# Swapping residues in a nanobody against a viral endodeoxyribonuclease

The target is a putative endodeoxyribonuclease from a viral metagenome: MTMNNRWATVFDLWVDGQPKGQPRPRATAINGRVRVYDSGTAEGWKAQIQLAVRPHIQPEPFRCPILLVVSYFLPRPQRLCRRKDPAGPIPHVGKPDLDNLNKALLDSLVACGLLADDRWVVALDAWKWWHRKGDGPGAHLRMSALVTEPVGDDALHGPDCGER

The starting nanobody, numbered sequentially along its chain: QVQLQQSGGGLVQAGGSLRLSCAASGRAFHYLVIGWFRQAPGKEREFVGGINGVLETTTYADSVRGRFTISRDDAKATVYLQMNSLKPEDTAVYYCATSANPFGEWIPENFGIWGQGTQVTVSS

Predicted starting complex, target first:
């Protein structure tokens, strides 16, 4: 009898706020020395991610295969709110770049202790949209973990990312 | 955290109608992909129909097309399954479920949050 492996939903939630991409580190010269700094433009958004996931943080970070699914809904410009324009979300073709949005998400999940390391994320399914007419910006985020269920009476444990 | 609460259901004569409700908690309601599934005794769960809040589309299984209608009330954060012209073979436990993936197939494996289930029984 083999172990039972299945994907279990850890959470499926909404993150309020305007999605922001993780800025790349910048370098500047001061008095002939190179200094590297982070502009901090994503910090408000990253804090909103951490606030939304806080109830799901475990005493130990997840150390198992993780599947993330996310849709980012960015502010919709008025030029796309005409009567002829679609009422629902429109694929977003602009800044911030999707890879930078994903980096801010992953950095946030690691920083708040939800994930031990982003290497555990084995699949990331991400979408970037202008939000629907009359709505506001945010993100829809689902996290699933690949859990191994022992055969027997251990089914009452919470999220189980393999052996202790 | 999205949660789904179902209501409706019950016993009805063949040819009759019922409306099932699926109320969602959370701010993600109008972006949810919500599917209706049913499970008859001894059978696997099967797709009935769904509403995609991102693409703003509805989809129906062939077995219910023309008889069942899905609608949405954004103010009440509720999705409805209106079932008309019911047949004994529609007897099942009906579940609503939600997915974060707007492009996923309508299969139970793609749905991570499930309602508690509602029995529908159609008598001859």
């Amino acid at each position: 009898m083999t172990m039972n492996n299945r994907w279990a939903t850890v959470f499926d939630l909404w993150v309020d706020g305007q999605p922001k991409g993780q800025p790349r580190p910048r370098a500047t010269a001061i008095n002939g020395r190179v200094r590297v700094y982070d502009s901090g433009t994503a910090e408000g958004w990253k804090a909103q991610i951490q606030l939304a996931v806080r109830p799901h943080i475990q005493p130990e970070p997840f150390r198992c295969p993780i599947l993330l699914v996310v849709s980012y809904f960015l502010p919709r410009p008025q030029r796309l709110c005409r009567r002829k324009d679609p009422a629902g979300p429109i694929p977003h073709v602009g800044k911030p770049d999707l890879d930078n949005l994903n980096k801010a998400l992953l950095d946030s999940l690691v920083a708040c202790g939800l994930l031990a390391d982003d290497r555990w994320v084995v699949a990331l399914d991400a979408w970037k949209w202008w939000h629907r007419k009359g709505d506001g910006p945010g993100a829809h985020l689902r996290m699933s973990a690949l859990v191994t269920e022992p055969v027997g009476d251990d089914a009452l444990h919470g999220p189980d990312c393999g052996e202790r | 955290q999205v949660q789904l609460q179902q209501s409706g259901g019950g016993l009805v004569q063949a040819g009759g109608s019922l409306r099932l409700s699926c109320a969602a908690s959370g701010r993600a309601f109008h972006y949810l992909v919500i599917g209706w599934f049913r499970q008859a005794p001894g059978k696997e769960r099967e797709f009935v129909g769904g509403i995609n809040g991102v693409l703003e589309t509805t989809t129906y299984a062939d077995s219910v097309r023309g008889r069942f209608t899905i609608s949405r009330d954004d103010a009440k954060a509720t999705v409805y399954l209106q079932m008309n012209s019911l047949k004994p073979e529609d007897t099942a436990v009906y579940y609503c479920a939600t997915s974060a993936n707007p492009f996923g197939e309508w299969i139970p494996e793609n749905f991570g949050i499930w309602g508690q289930g509602t029995q529908v029984t159609v008598s001859s």

Every structure and every effect on binding described here is a computer prediction, not a measurement.

## 1. G53->H

What happens when G53->H adds a ring to the nanobody's CDR2? The swap is expected to hurt. The glycine only grazes the target's P89, and with histidine the complex cannot be modelled reliably. Glycine may supply clearance or a backbone bend that histidine cannot. The starting design remains the incumbent.

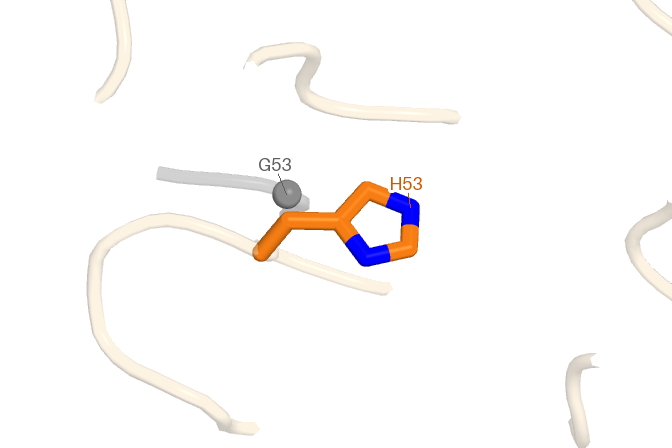
G53->H, with the old side chain gray and the new one orange; target residues, blue in these close-ups, are too distant to be drawn here. Here and below, any dashes link polar atoms that lie close in one sampled model; the text follows the consensus of the predictions, so the two can differ.

## 2. H30->K

How does H30->K fare in CDR1? It is a predicted gain, and K30 is carried forward. Histidine and lysine both lie against the target's R132. Elsewhere, the binder's V2 gains contact with the target's D12, while its A100 leaves the target's H140. These shifts do not readily explain why a positive side chain is favored beside an arginine.

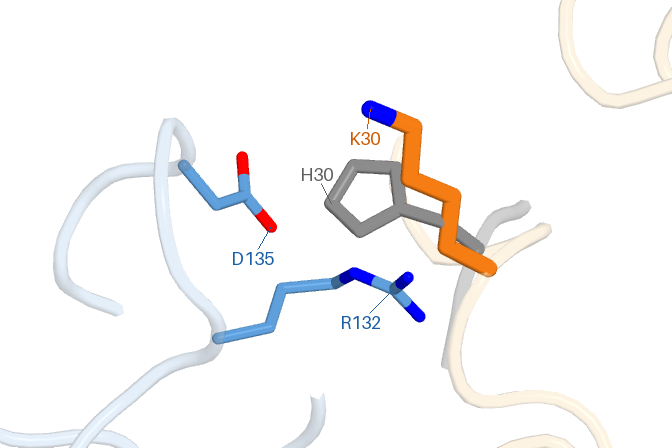
H30->K with target residues R132 and D135.

## 3. Y31->L

Can leucine replace tyrosine in CDR1, as Y31->L? This variant is predicted to bind more weakly and is set aside. Y31 nestles among the target's W14, F73, P89, R132 and D135, hydrogen bonding to D135 and the backbone of R132. Leucine's side chain cannot form such bonds, which may matter in this background, though its placement is uncertain.

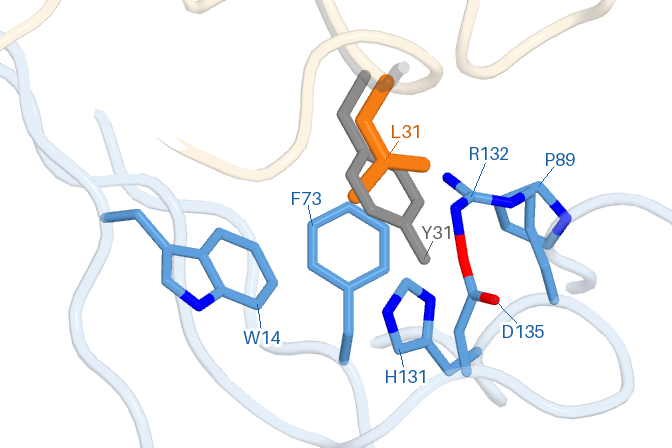
Y31->L among target residues W14, F73, P89, H131, R132 and D135.

## 4. Y31->Q and A100->I

What about Y31->Q in CDR1 together with A100->I in CDR3? The result is a large predicted loss, with no dependable model of the complex. Glutamine can hydrogen bond but lacks the broad ring that meets the target's W14 and F73. Isoleucine adds bulk where alanine fits against the target's V69 and R142. Either could be responsible, and neither is kept.

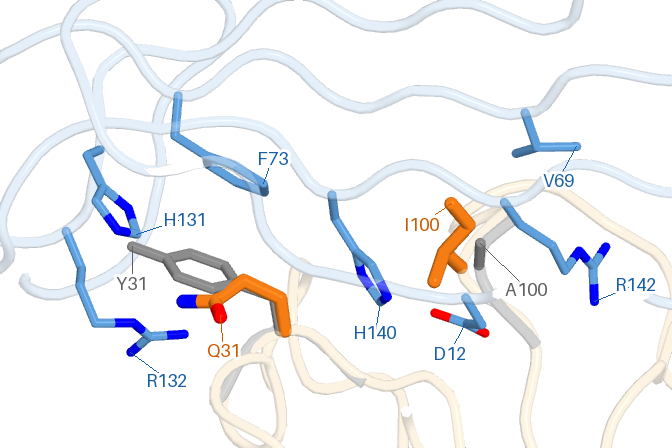
Y31->Q and A100->I with target residues including V69, F73, R132 and R142.

## 5. E56->D

Does shortening an acid in CDR2, E56->D, make a difference? The predicted effect is strongly negative, so glutamate stays. E56 forms a salt bridge with the target's R132 and lies along its G88, hydrogen bonding to the backbone there. Aspartate keeps the charge but yields no trustworthy arrangement, suggesting that reach matters too.

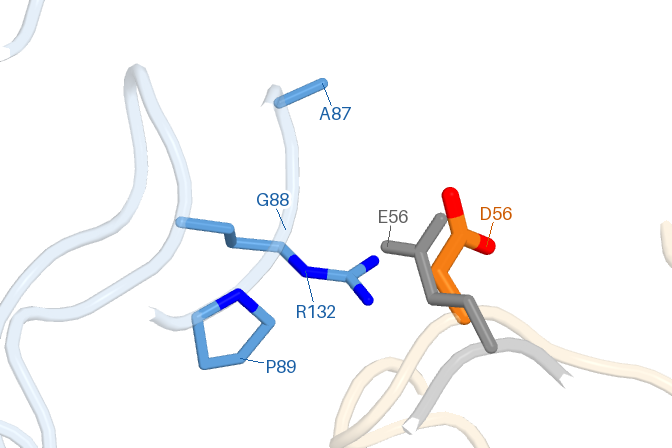
E56->D near target residues A87, G88, P89 and R132.

## 6. V54->Y

And an aromatic residue in CDR2, through V54->Y? This is expected to hurt badly, and the incumbent stands. The compact valine rests against the target's W129, whereas the tyrosine variant finds no convincing fit. A large, rigid ring may be hard to accommodate here.

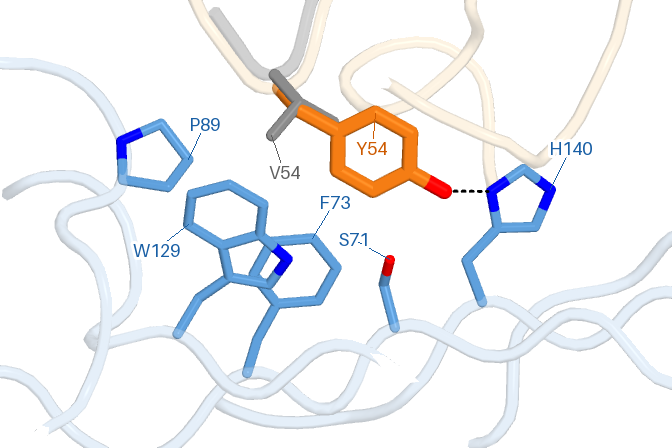
V54->Y with target residues S71, F73, P89, W129 and H140.

## 7. Y31->L and V33->I

What if Y31->L comes with a second CDR1 swap, V33->I? The pair is predicted to bind more tightly and becomes the incumbent. L31 gives up tyrosine's hydrogen bonds and its contact with the target's D135, but keeps W14, F73, P89 and R132 and adds H131. The binder's V54 and P102 pick up the target's P89 and W129 respectively, although its A28 leaves H140 and its E56 loses the bond to G88.

Since Y31->L alone is a predicted loss, I33 makes the difference. Neither valine nor isoleucine at 33 touches the target steadily, so the extra carbon may work by supporting the nanobody's loops.

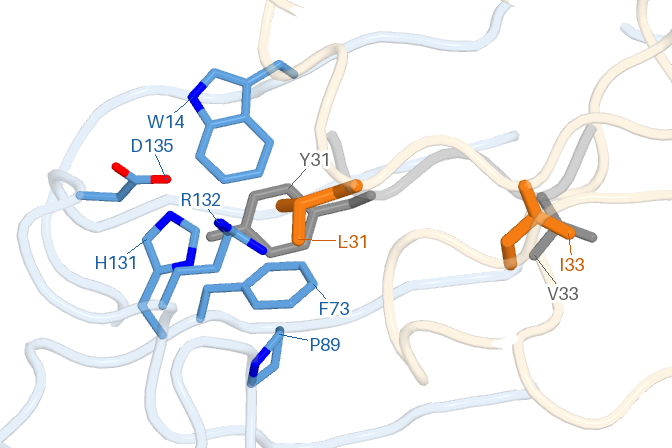
Y31->L and V33->I with target residues W14, F73, P89, H131, R132 and D135.

## 8. V54->M

How does a flexible side chain do in CDR2, with V54->M? Predicted binding is about the same, and valine is retained. Methionine exchanges the target's P89 and W129 for S71, F73 and H140, while the binder's E56 regains its bond to the target's G88. The trade appears even. Unlike tyrosine, methionine can perhaps bend into the available space.

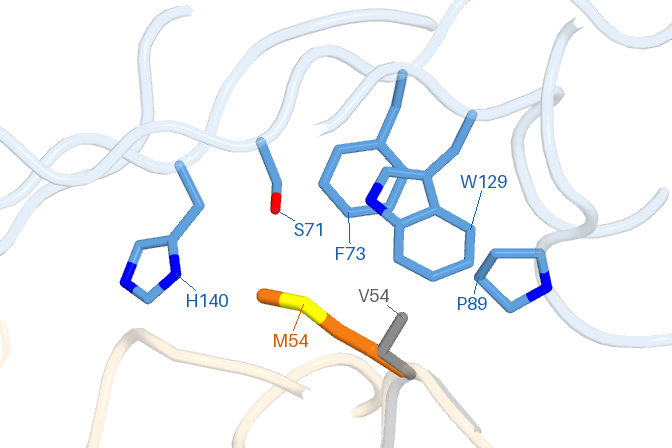
V54->M among target residues S71, F73, P89, W129 and H140.

## 9. L31->Y

With I33 in place, what does the reverse swap L31->Y do? The predicted effect is neutral, so L31 stays. Tyrosine recovers its hydrogen bonds to the target's D135 and R132 backbone, but loses H131, and the binder's P102 parts from the target's W129. The two residues seem to be comparable solutions for this pocket, which points to I33 as the source of the earlier predicted gain.

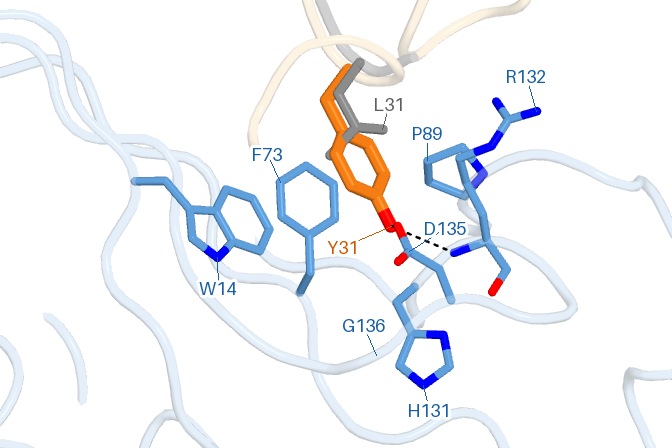
L31->Y with target residues including W14, F73, H131, R132 and D135.

## 10. L31->F

Where does L31->F leave the same CDR1 position? It brings a steep predicted loss and is dropped. Leucine's contacts around the target's W14, F73 and P89 give way to an unreliable model. Phenylalanine is tyrosine without the hydroxyl, so a ring here may need hydrogen bonds to anchor it, while the smaller leucine manages without them when I33 is present.

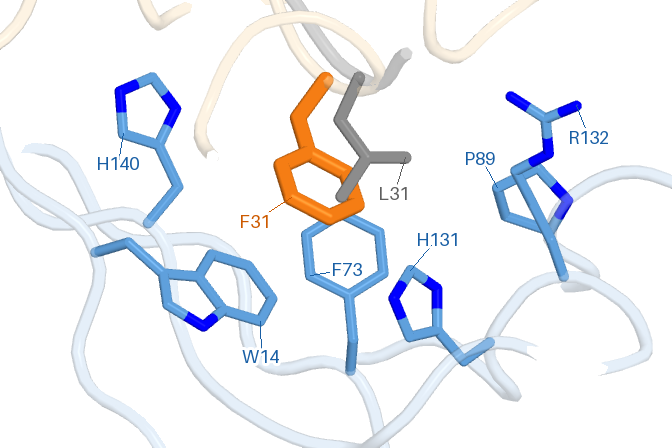
L31->F among target residues W14, F73, P89, H131, R132 and H140.

## 11. L31->Y and G112->Y

Suppose L31->Y is joined by G112->Y in CDR3: what then? The variant is predicted to bind far more weakly, with no clear way of docking, and the incumbent holds. L31->Y alone is neutral, which implicates Y112. The glycine hydrogen bonds through its backbone to T9, in a target strand, and a bulky side chain could obstruct that close approach.

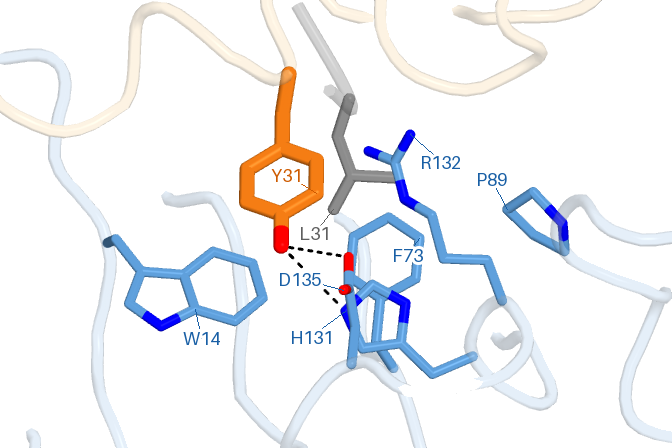
The L31->Y swap of this pair, with target residues including W14, F73, R132 and D135.

## 12. S99->I

What comes of S99->I, a polar to hydrophobic change in CDR3? It is expected to help, and I99 joins the incumbent. Serine only brushes the target's H140 and R142, and isoleucine just skims R142, so direct contacts do not account for the result. The larger side chain might steady CDR3 from within.

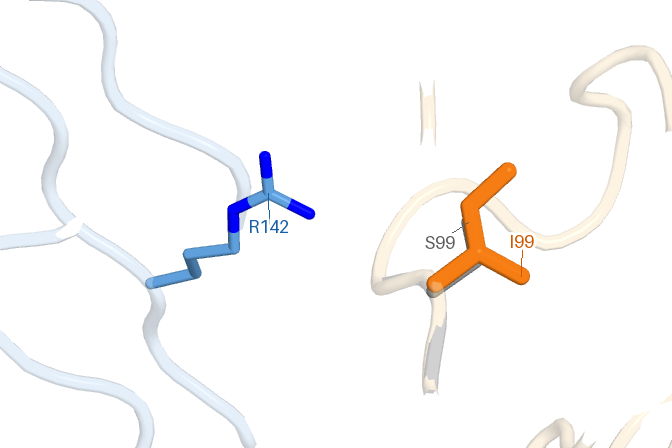
S99->I beside target residue R142.

## 13. A100->P and G112->Q

How does CDR3 respond to A100->P with G112->Q? The predicted effect is sharply negative, and both are discarded. A100 sits against the target's V69 and R142, and G112 bonds to its T9, but the variant's position on the target is in doubt. Proline restricts the backbone and replacing glycine removes flexibility, so either might distort the loop.

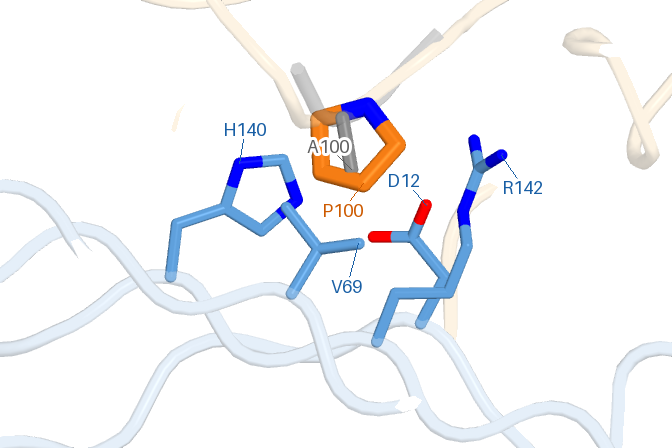
The A100->P swap of this pair, with target residues D12, V69, H140 and R142.

## 14. F103->W

What does a larger ring in CDR3, F103->W, bring? A large predicted loss, so phenylalanine remains. F103 lies across the target's W127 and W129, while tryptophan keeps only W127. The smaller ring apparently matches the shape of this aromatic surface better.

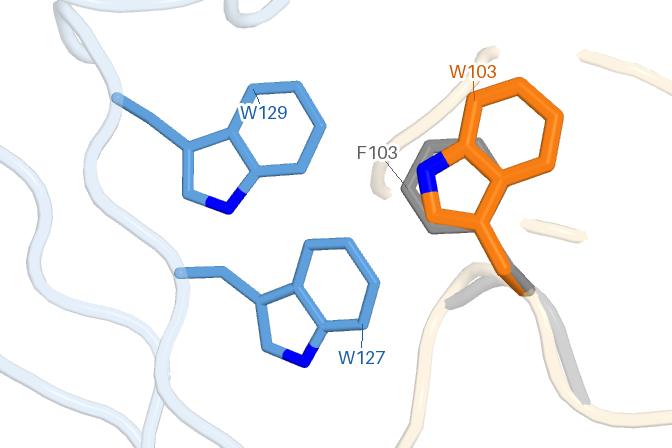
F103->W against target residues W127 and W129.

## 15. A28->V and P102->K

What follows from A28->V in CDR1 plus P102->K in CDR3? Together they are expected to hurt severely, and neither is adopted. Alanine sits against the target's W14 and proline against its W127 and W129, while the variant has no credible bound structure. Valine may crowd its site, or lysine may suit the rings less well than proline's rigid, nonpolar face. The two effects cannot be separated.

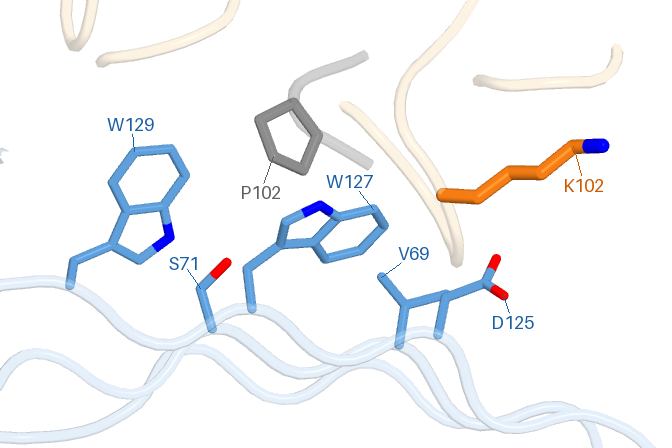
P102->K, with the variant laid onto the earlier design's pose, near target residues including D125, W127 and W129.

## 16. I33->T and V54->I

How do I33->T in CDR1 and V54->I in CDR2 fare together? Predicted binding is much weaker, the modelled complex is unreliable, and the incumbent is unchanged. Threonine puts a hydroxyl where isoleucine may support the loops, and I54 adds branched bulk where valine meets the target's P89 and W129. Both are plausible causes, but neither swap is tested alone.

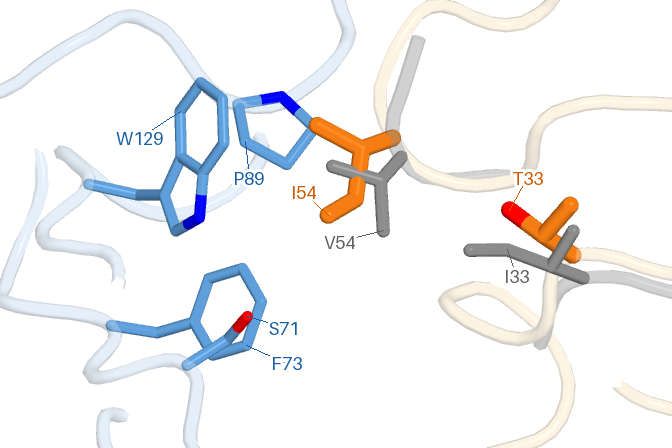
V54->I and I33->T with target residues S71, F73, P89 and W129.

## What this target wants from a binder

The best design carries H30->K, Y31->L, V33->I and S99->I. It is predicted to bind far more tightly than the start, and its interface is modelled with confidence.

Its sequence: QVQLQQSGGGLVQAGGSLRLSCAASGRAFKLLIIGWFRQAPGKEREFVGGINGVLETTTYADSVRGRFTISRDDAKATVYLQMNSLKPEDTAVYYCATIANPFGEWIPENFGIWGQGTQVTVSS

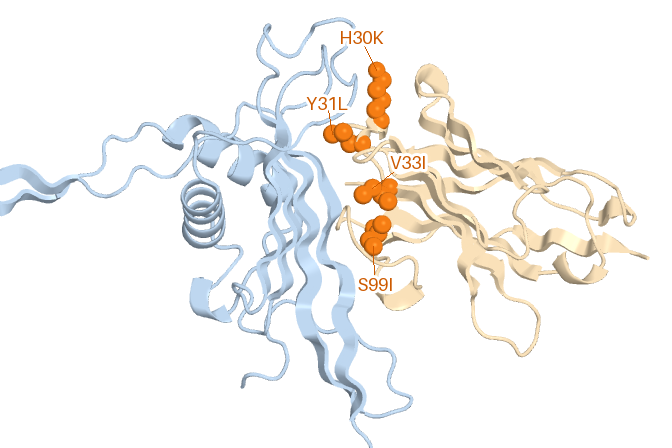
The final complex, with the target pale blue, the binder pale orange and side chains that differ from the start as orange spheres.

The predictions favor a close, largely nonpolar fit to the target's exposed aromatic residues. Binder position 31 fills the pocket by the target's W14, F73 and P89, with leucine or tyrosine doing equally well alongside I33. The binder's P102 and F103 cover the target's W127 and W129, and position 54 accepts compact valine or flexible methionine.

Polar contacts complete the modelled interface. The target's R132 pairs with the binder's E56, which seems to need glutamate's length, and lysine is favored over histidine nearby at 30. The binder's R27 forms a salt bridge with the target's D16, its Q1 and V2 bond to the backbone of the target's D12, and its G112 bonds to the target's T9. Isoleucine is favored at binder positions 33 and 99 despite little direct contact, perhaps for shaping the loops.

The predictions argue against histidine at binder position 53, phenylalanine at 31, tyrosine at 54 or 112, aspartate at 56 and tryptophan at 103. The binder's A28, A100 and P102 are changed only in pairs of swaps, all large predicted losses, so keeping them is the cautious choice.